# Reshaping a minibinder against a Solirubrobacter diguanylate cyclase

The starting design is a 74-residue minibinder that rests two helices against its target, a GGDEF-domain diguanylate cyclase from Solirubrobacter.

Target sequence: MNRRFVLPGPDVGRLLLDRLIAEGVRYGRDFALVRISVPLGTADAIAPLLSACLRDADVIVRWEADELLALLPATDRPGAERAAERLRECVDVKIAVGAAHWVGDTAYDLLARAEPKH

Starting design: MSEEEERERREAEIRDKREFLEQLREAMIREGFSEPQIGGPEGFFDPEDPEQSTRNLFAWLASIFSSSEPLAAQ

Predicted structure:
């Protein structure tokens, strides 16, 4: 029993988001993100549970103290909506999620469109 | 497209991905990840299938994040 789950933070998250945008611009490729608001102090416990409900290429990072960000490569709008629904059902704790599919947005605009909602 | 133009494009993409991996490695170290686990996956730099390359990178990162011992807060 020598494994440690280490939740990556906003520096890693921003680099991955900027990479997805750059590749979307370069290759015309879809991706999506989901912002996930979690109860105070629960992010580290919840993140591995949410990750288990996503695809093996999906990455969850800490975005704010009580907010996680899921980055979904190769994901269109219906896929983003399905991922948001799976995340709402994945854990028994109350979470709020907001999903957005990239349509040429800046990082700022994409994140704003993904404002968490119940 | 000429062979020289294709080679230059490929070399630029390799440079770009190498620079990205360095930035990623530095960010992961700042966030507490073990340095020996910050290598890149095979296929991350495949310019002939950039969509799969991105999925390979993200899958590799996800496996790194789950390879550590669970924290005591579990």
């Amino acid at each position: 029993m020598n494994r440690r789950f280490v939740l990556p933070g906003p520096d890693v998250g921003r680099l991955l988001l900027d990479r997805l945008i750059a590749e979307g611009v370069r290759y015309g490729r879809d991706f999506a993100l989901v912002r996930i608001s979690v109860p105070l102090g629960t992010a580290d416990a919840i993140a591995p549970l949410l990750s288990a409900c996503l695809r093996d290429a999906d990455v969850i990072v800490r975005w704010e103290a009580d907010e996680l960000l899921a980055l979904l490569p190769a994901t269109d709008r219906p896929g983003a909506e399905r991922a948001a629904e799976r995340l709402r059902e994945c854990v028994d704790v109350k979470i709020a999620v907001g999903a957005a599919h990239w349509v040429g947005d800046t990082a700022y605009d994409l994140l704003a469109r993904a404002e968490p909602k119940h | 497209m000429s062979e020289e133009e294709e080679r230059e494009r490929r070399e630029a993409e390799i440079r770009d991905k190498r620079e990205f991996l360095e930035q990623l490695r530095e960010a992961m170290i700042r966030e507490g990840f073990s340095e020996p686990q910050i290598g890149g996956p095979e296929g991350f730099f495949d310019p002939e299938d950039p969509e799969q390359s991105t999925r390979n990178l993200f899958a590799w990162l996800a496996s790194i994040f789950s390879s550590s011992e669970p924290l005591a807060a579990q």

The binder's first helix runs along target D11, V12, L15 and R19, and the loop after it covers target V6 and P8. The second helix stretches from target R29 across a hydrophobic patch around L16, L20 and V59. All structures and binding effects here are model predictions, and experiments might show otherwise.

Each trial makes one or more swaps in the template, the best design so far. Swaps always refer to binder residues.

## The edge around target P8 and V12

Trial 1 makes the swap F33M, where the loop phenylalanine lies against target V6 and P8. Predicted binding afterwards is on par with that of the template, which stays unchanged. Methionine reaches the same residues, so a flexible hydrophobic chain can apparently stand in for the ring.

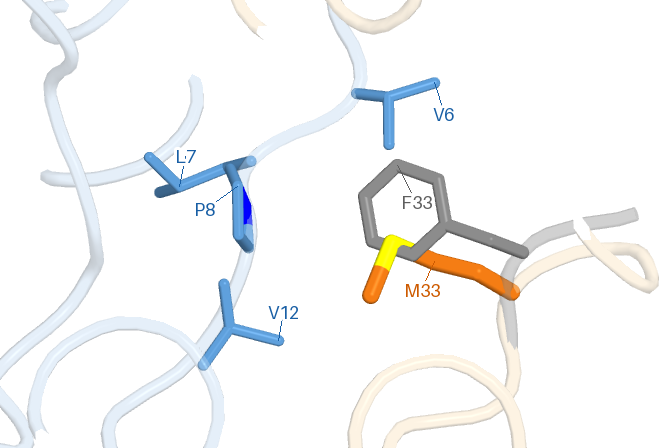
F33M beside target V6, L7, P8 and V12, with the old side chain gray, the new one orange and target residues blue. Only one of the repeated predictions is pictured each time, with dashes for its possible hydrogen bonds; the text goes by what most predictions agree on, which may be fewer bonds.

Trial 2 tries A27R, replacing an alanine that sits against target D11 and V12. The model suggests unchanged binding to the target, so the swap is left behind. Arginine only grazes target D11, V12 and L15, and forms no salt bridge with D11. A nearby opposite charge does not guarantee a pairing.

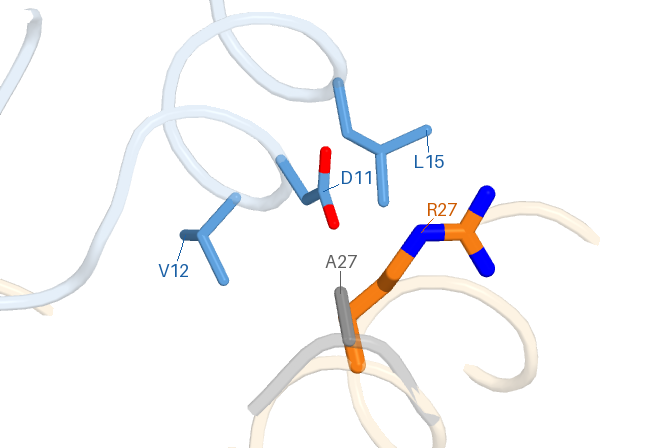
A27R with target D11, V12 and L15.

## The central patch and its flanks

Trial 3 combines E31G, F58L and S68H. Binder E31 hydrogen-bonds to the backbone of target G9, D11 and V12, and S68 touches target R3 and R4. Binder F58 nestles among target L16, L20, A57, V59, L71 and P73. Together the swaps are predicted to hinder binding severely. The model cannot place the variant reliably. Glycine cannot make the side-chain hydrogen bonds and leucine may underfill the patch, but their effects cannot be separated.

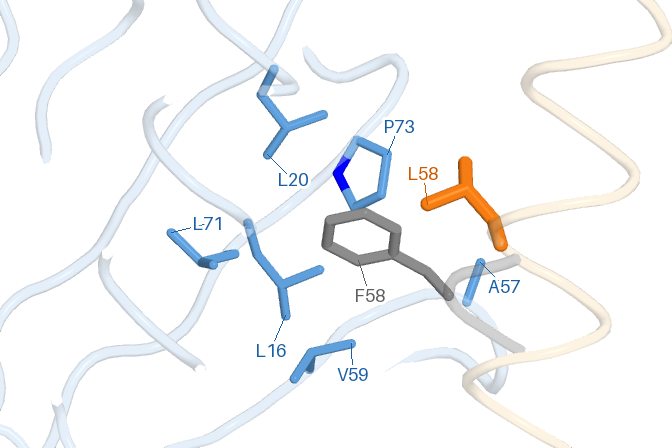
F58L with target L16, L20, A57, V59, L71 and P73.

Trial 4 joins F58L, in that same patch, with A27L beside target D11 and V12, and L71T, where the binder's tail brushes target R4. Predicted binding is worse than that of the template. Again the binder's placement is uncertain. F58L is common to both setbacks, which hints that the patch needs more bulk than leucine offers.

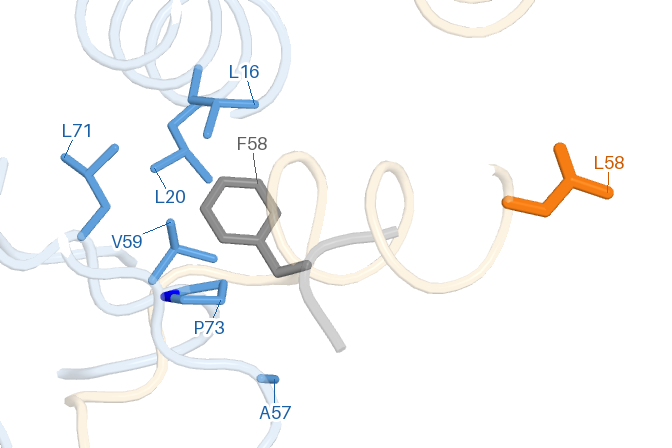
F58L, overlaid on the template's pose, with target L16, L20, A57, V59, L71 and P73.

Trial 5 brings together A27V, Q52E and S66Q. The alanine meets target D11 and V12, Q52 has no lasting contact, and S66 skims target R3 and F5. The calculation suggests unchanged binding, and the template stands. Valine adds contact with target L15, while Q66 leans on target F5 and hydrogen-bonds to S51. Losses elsewhere, including the salt bridge from binder R30 to target D11, may cancel these gains.

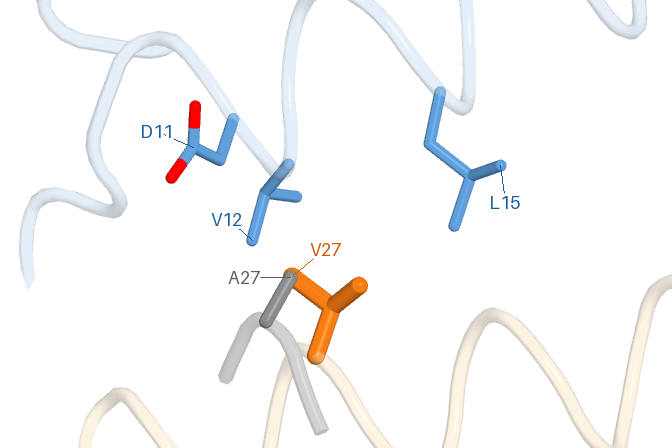
A27V with target D11, V12 and L15.

Trial 6 tests F20Y, F33Q and S68A. The old residues touch target L15 and R19, V6 and P8, and R3 and R4, respectively. For this binder, the set is expected to hinder binding. Binder Y20 adds a hydrogen bond to the backbone of target L15, and A68 keeps its neighbours, but Q33 loses target P8. A polar amide may cover this greasy edge poorly, although no swap is isolated.

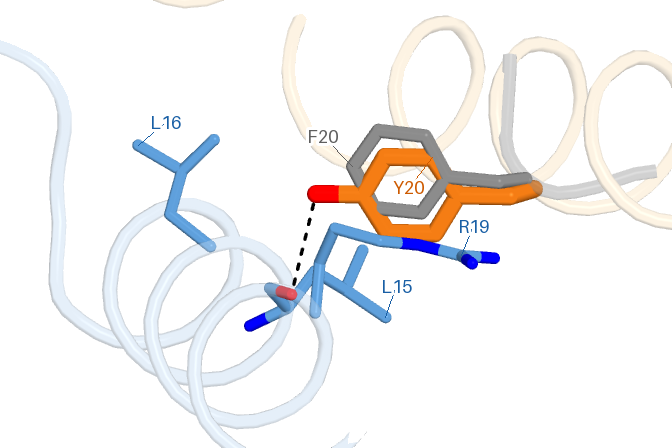
F20Y with target L15, L16 and R19.

## The helix faces over target V12, L15 and L16

Trial 7 makes Q23L, L24K and A62P. Binder Q23 rests on target L15, L24 rests on V12, and A62 lightly meets D56, D58 and V59. Modelled binding is far worse than that of the template, and no dependable arrangement emerges. Lysine brings charge to a hydrophobic surface, and proline lacks the backbone hydrogen that a helix needs. Either could be responsible.

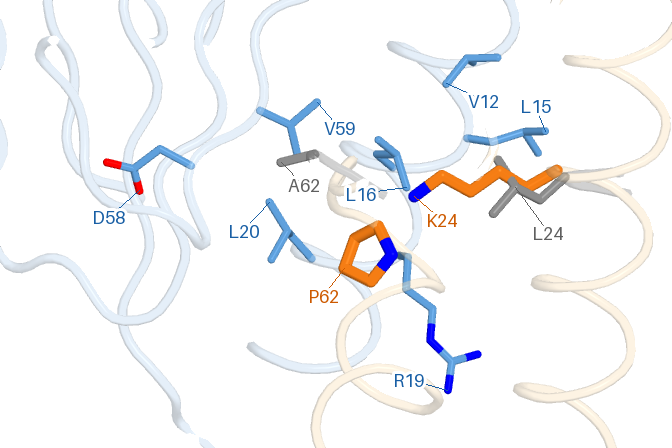
L24K and A62P, overlaid on the template's pose, with target V12, L15, L16, R19, L20, D58 and V59.

Trial 8 pairs L24K, over target V12, with E51Q and R55Q, whose original side chains touch target R29 and A74, respectively. The prediction points to much poorer binding, with the docking left unresolved. This time there is no new proline, so suspicion of the lysine grows. Removing a negative charge beside target R29 may also contribute.

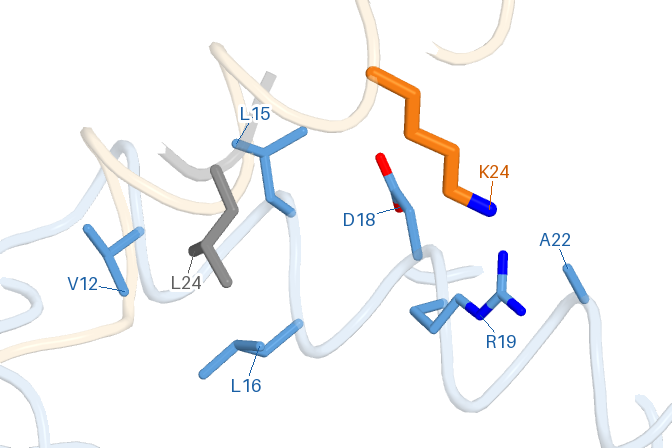
L24K, overlaid on the template's pose, with target V12, L15, L16, D18, R19 and A22.

Trial 9 introduces A27H, A59L and L61Q, at positions that contact target D11 and V12, A57, and L16, respectively. In the model, the combination hinders binding and leaves the binder's position in doubt. Leucine might crowd target A57, or glutamine might suit L16 poorly, but there are no trustworthy contacts to confirm either idea.

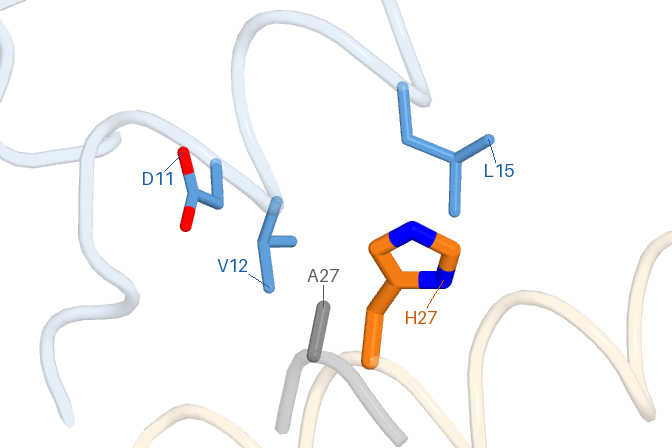
A27H with target D11, V12 and L15.

Trial 10 applies L24V, A27S and F65M. Binder L24 and A27 both meet target V12, while F65 covers target P8 and V59. Computed binding falls below that of the template. Binder M65 keeps those contacts and gains a main-chain hydrogen bond with target V6. However, V24 and S27 hardly reach the target, and binder R30 loses its salt bridge to target D11. A looser fit along the first helix is a plausible cause.

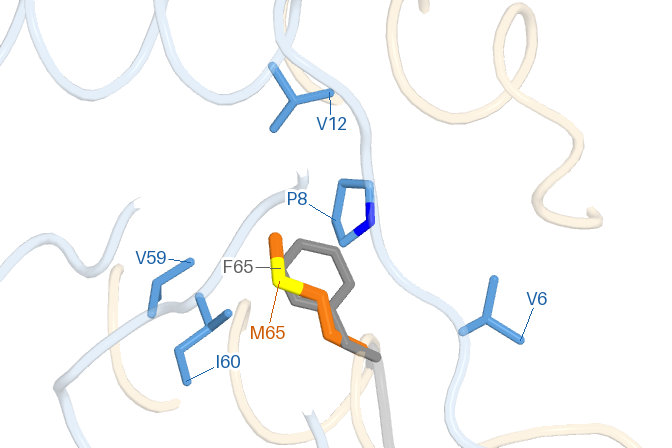
F65M with target V6, P8, V12, V59 and I60.

Trial 11 makes the single swap F58W, where phenylalanine occupies the patch formed by target L16, L20, A57, V59, L71 and P73. The model suggests better binding to the target, and this variant becomes the template. Tryptophan keeps all of these neighbours except L71, and its larger ring probably fills the space more fully. The surroundings adjust too: binder E13 gains a salt bridge with target R29, while binder R30 loses its own with target D11.

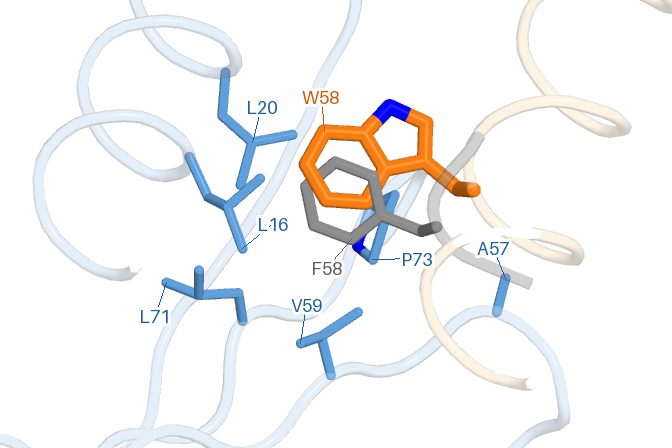
F58W with target L16, L20, A57, V59, L71 and P73.

Trial 12 tries L24P, L61P and P70S. In the new template, L24 lies against target L15 and L16, L61 grazes L16 and V59, and P70 has no stable partner. These swaps are predicted to hinder binding greatly, and the model finds no convincing fit. A proline in each helix likely distorts the scaffold that holds the contacting side chains in place.

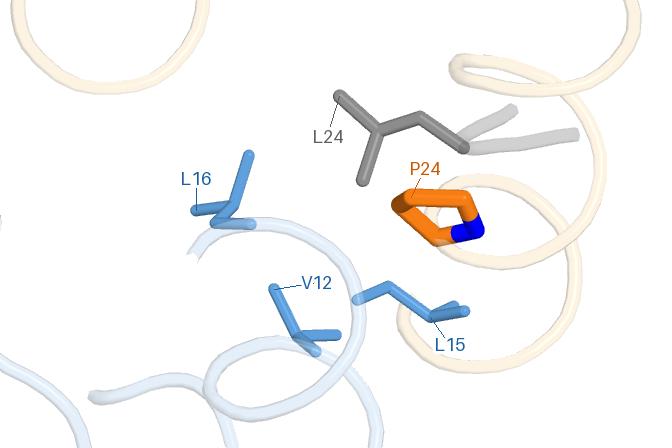
L24P with target V12, L15 and L16.

## The polar rims near target D11 and R29

Trial 13 combines F20Y, E31I and P50T. Binder F20 lies on target L15 and R19, E31 hydrogen-bonds to the backbone of G9 and V12, and P50 brushes R29. Predicted binding is far worse than that of the template. The binder shifts, and although T50 hydrogen-bonds to target R29, Y20 loses target L15 and W58 loses target V59. Isoleucine cannot replace the glutamate's hydrogen bonds, which may have helped to anchor the helix.

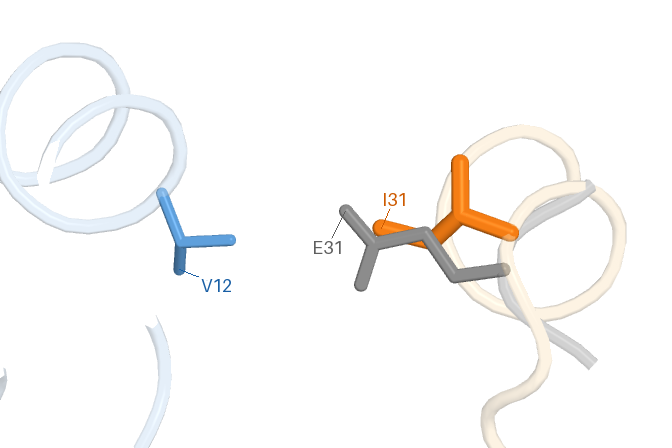
E31I near target V12, with the template binder overlaid on the new pose.

Trial 14 makes E13D, A27L and F33Y. Binder E13 touches target Y27 and forms a salt bridge with R29, close to the like charge of E23. Binder A27 now only skims target V12 and L15, and F33 covers V6 and P8. The calculation suggests much better binding, so all three swaps enter the template.

Binder D13 keeps the salt bridge and adds a hydrogen bond to target Y27 that involves the backbone. Binder L27 settles against target D11, V12 and L15, while Y33 keeps the ring contacts and hydrogen-bonds to the backbone of target G9. Binder R9 also engages target R26 and Y27. Fuller packing and added polar anchors probably act together, but no single swap can claim the gain. A27L also appeared in trial 4, so its companions there may have masked any benefit.

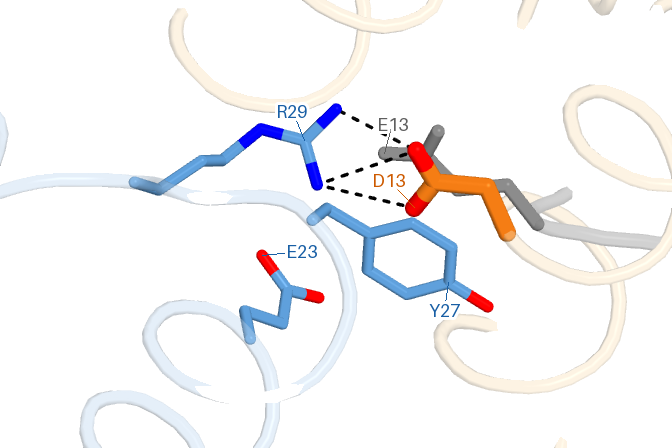
E13D with target E23, Y27 and R29.

Trial 15 tests T54M alone, replacing a threonine that now touches and hydrogen-bonds to target R29. For this binder, the swap is expected to hinder binding sharply. Methionine turns to target R19, the binder moves, and binder R9 lets go of target R26 and Y27. A short polar side chain seems to fit here better than a long hydrophobic one.

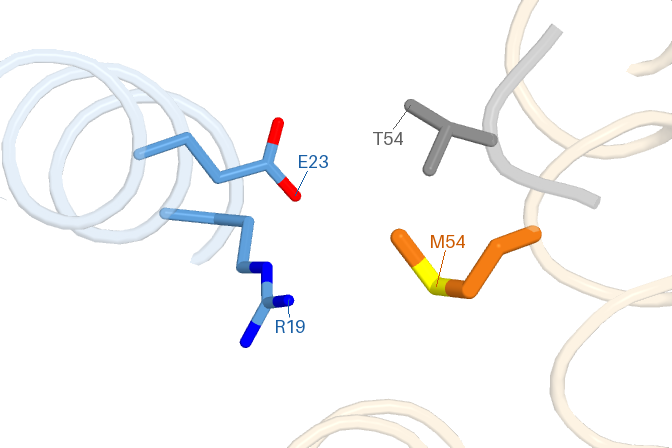
T54M with target R19 and E23, with the template binder overlaid on the new pose.

Trial 16 introduces D13Y, E51F and T54Q. Both acids form salt bridges with target R29, and the threonine hydrogen-bonds to it. Modelled binding is far below that of the template. Binder Q54 hydrogen-bonds to target E23 and R29, but Y13 merely rests on target Y27 and F51 on R29. Both salt bridges vanish, along with binder R9's contacts. Neutral hydrogen bonds probably cannot make up for the lost charge pairing.

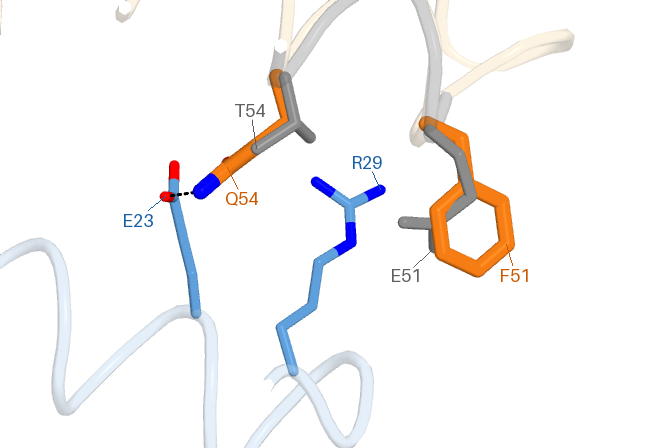
T54Q and E51F with target E23 and R29.

Trial 17 makes Q23E, where the binder's glutamine lightly touches target L15. The prediction indicates much poorer binding to the target. The glutamate sits more closely against L15, and farther away binder F65 loses a main-chain hydrogen bond with target V6. A charge beside leucine may be unfavourable, but the contacts do not explain so large a drop.

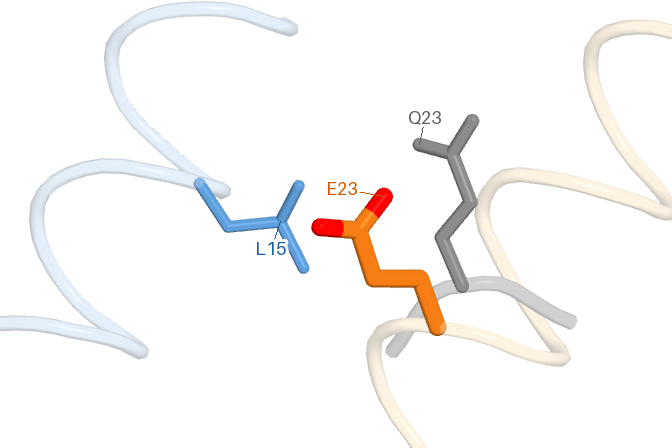
Q23E with target L15.

## The resulting complex

The best design is the template from trial 14, carrying E13D, A27L, F33Y and F58W. It is predicted to bind far better than the starting design, and its interface is modelled with confidence.

Final design: MSEEEERERREADIRDKREFLEQLRELMIREGYSEPQIGGPEGFFDPEDPEQSTRNLWAWLASIFSSSEPLAAQ

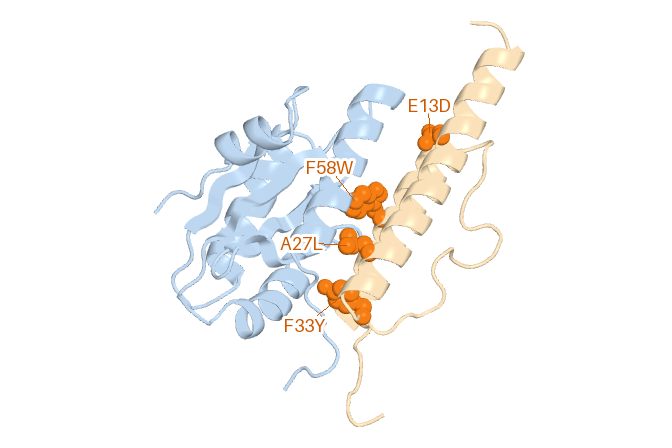
The whole final complex, with the target pale blue, the binder pale orange and side chains that differ from the start shown as orange spheres.

## What this target wants from a binder

The predictions favor a hydrophobic centre held by intact helices. The clearest preference is for tryptophan at binder position 58, over target L16, L20, V59 and P73. Binder F20, L24, L27 and F65 extend that nonpolar surface across target P8, V12 and L15. At position 33, methionine matches phenylalanine, while the best design uses tyrosine to cover target V6 and P8 and reach the backbone of G9.

At the rim, the predictions favor acids at binder positions 13 and 51 and threonine at 54, all engaging target R29. They also favor keeping binder Q23 and, less certainly, E31.

The swaps to avoid on the strongest computed evidence are T54M and Q23E, each tested alone. Combined swaps also warn against prolines within the helices, lysine at position 24, leucine at 58, tyrosine at 20, and removal of the acids around target R29.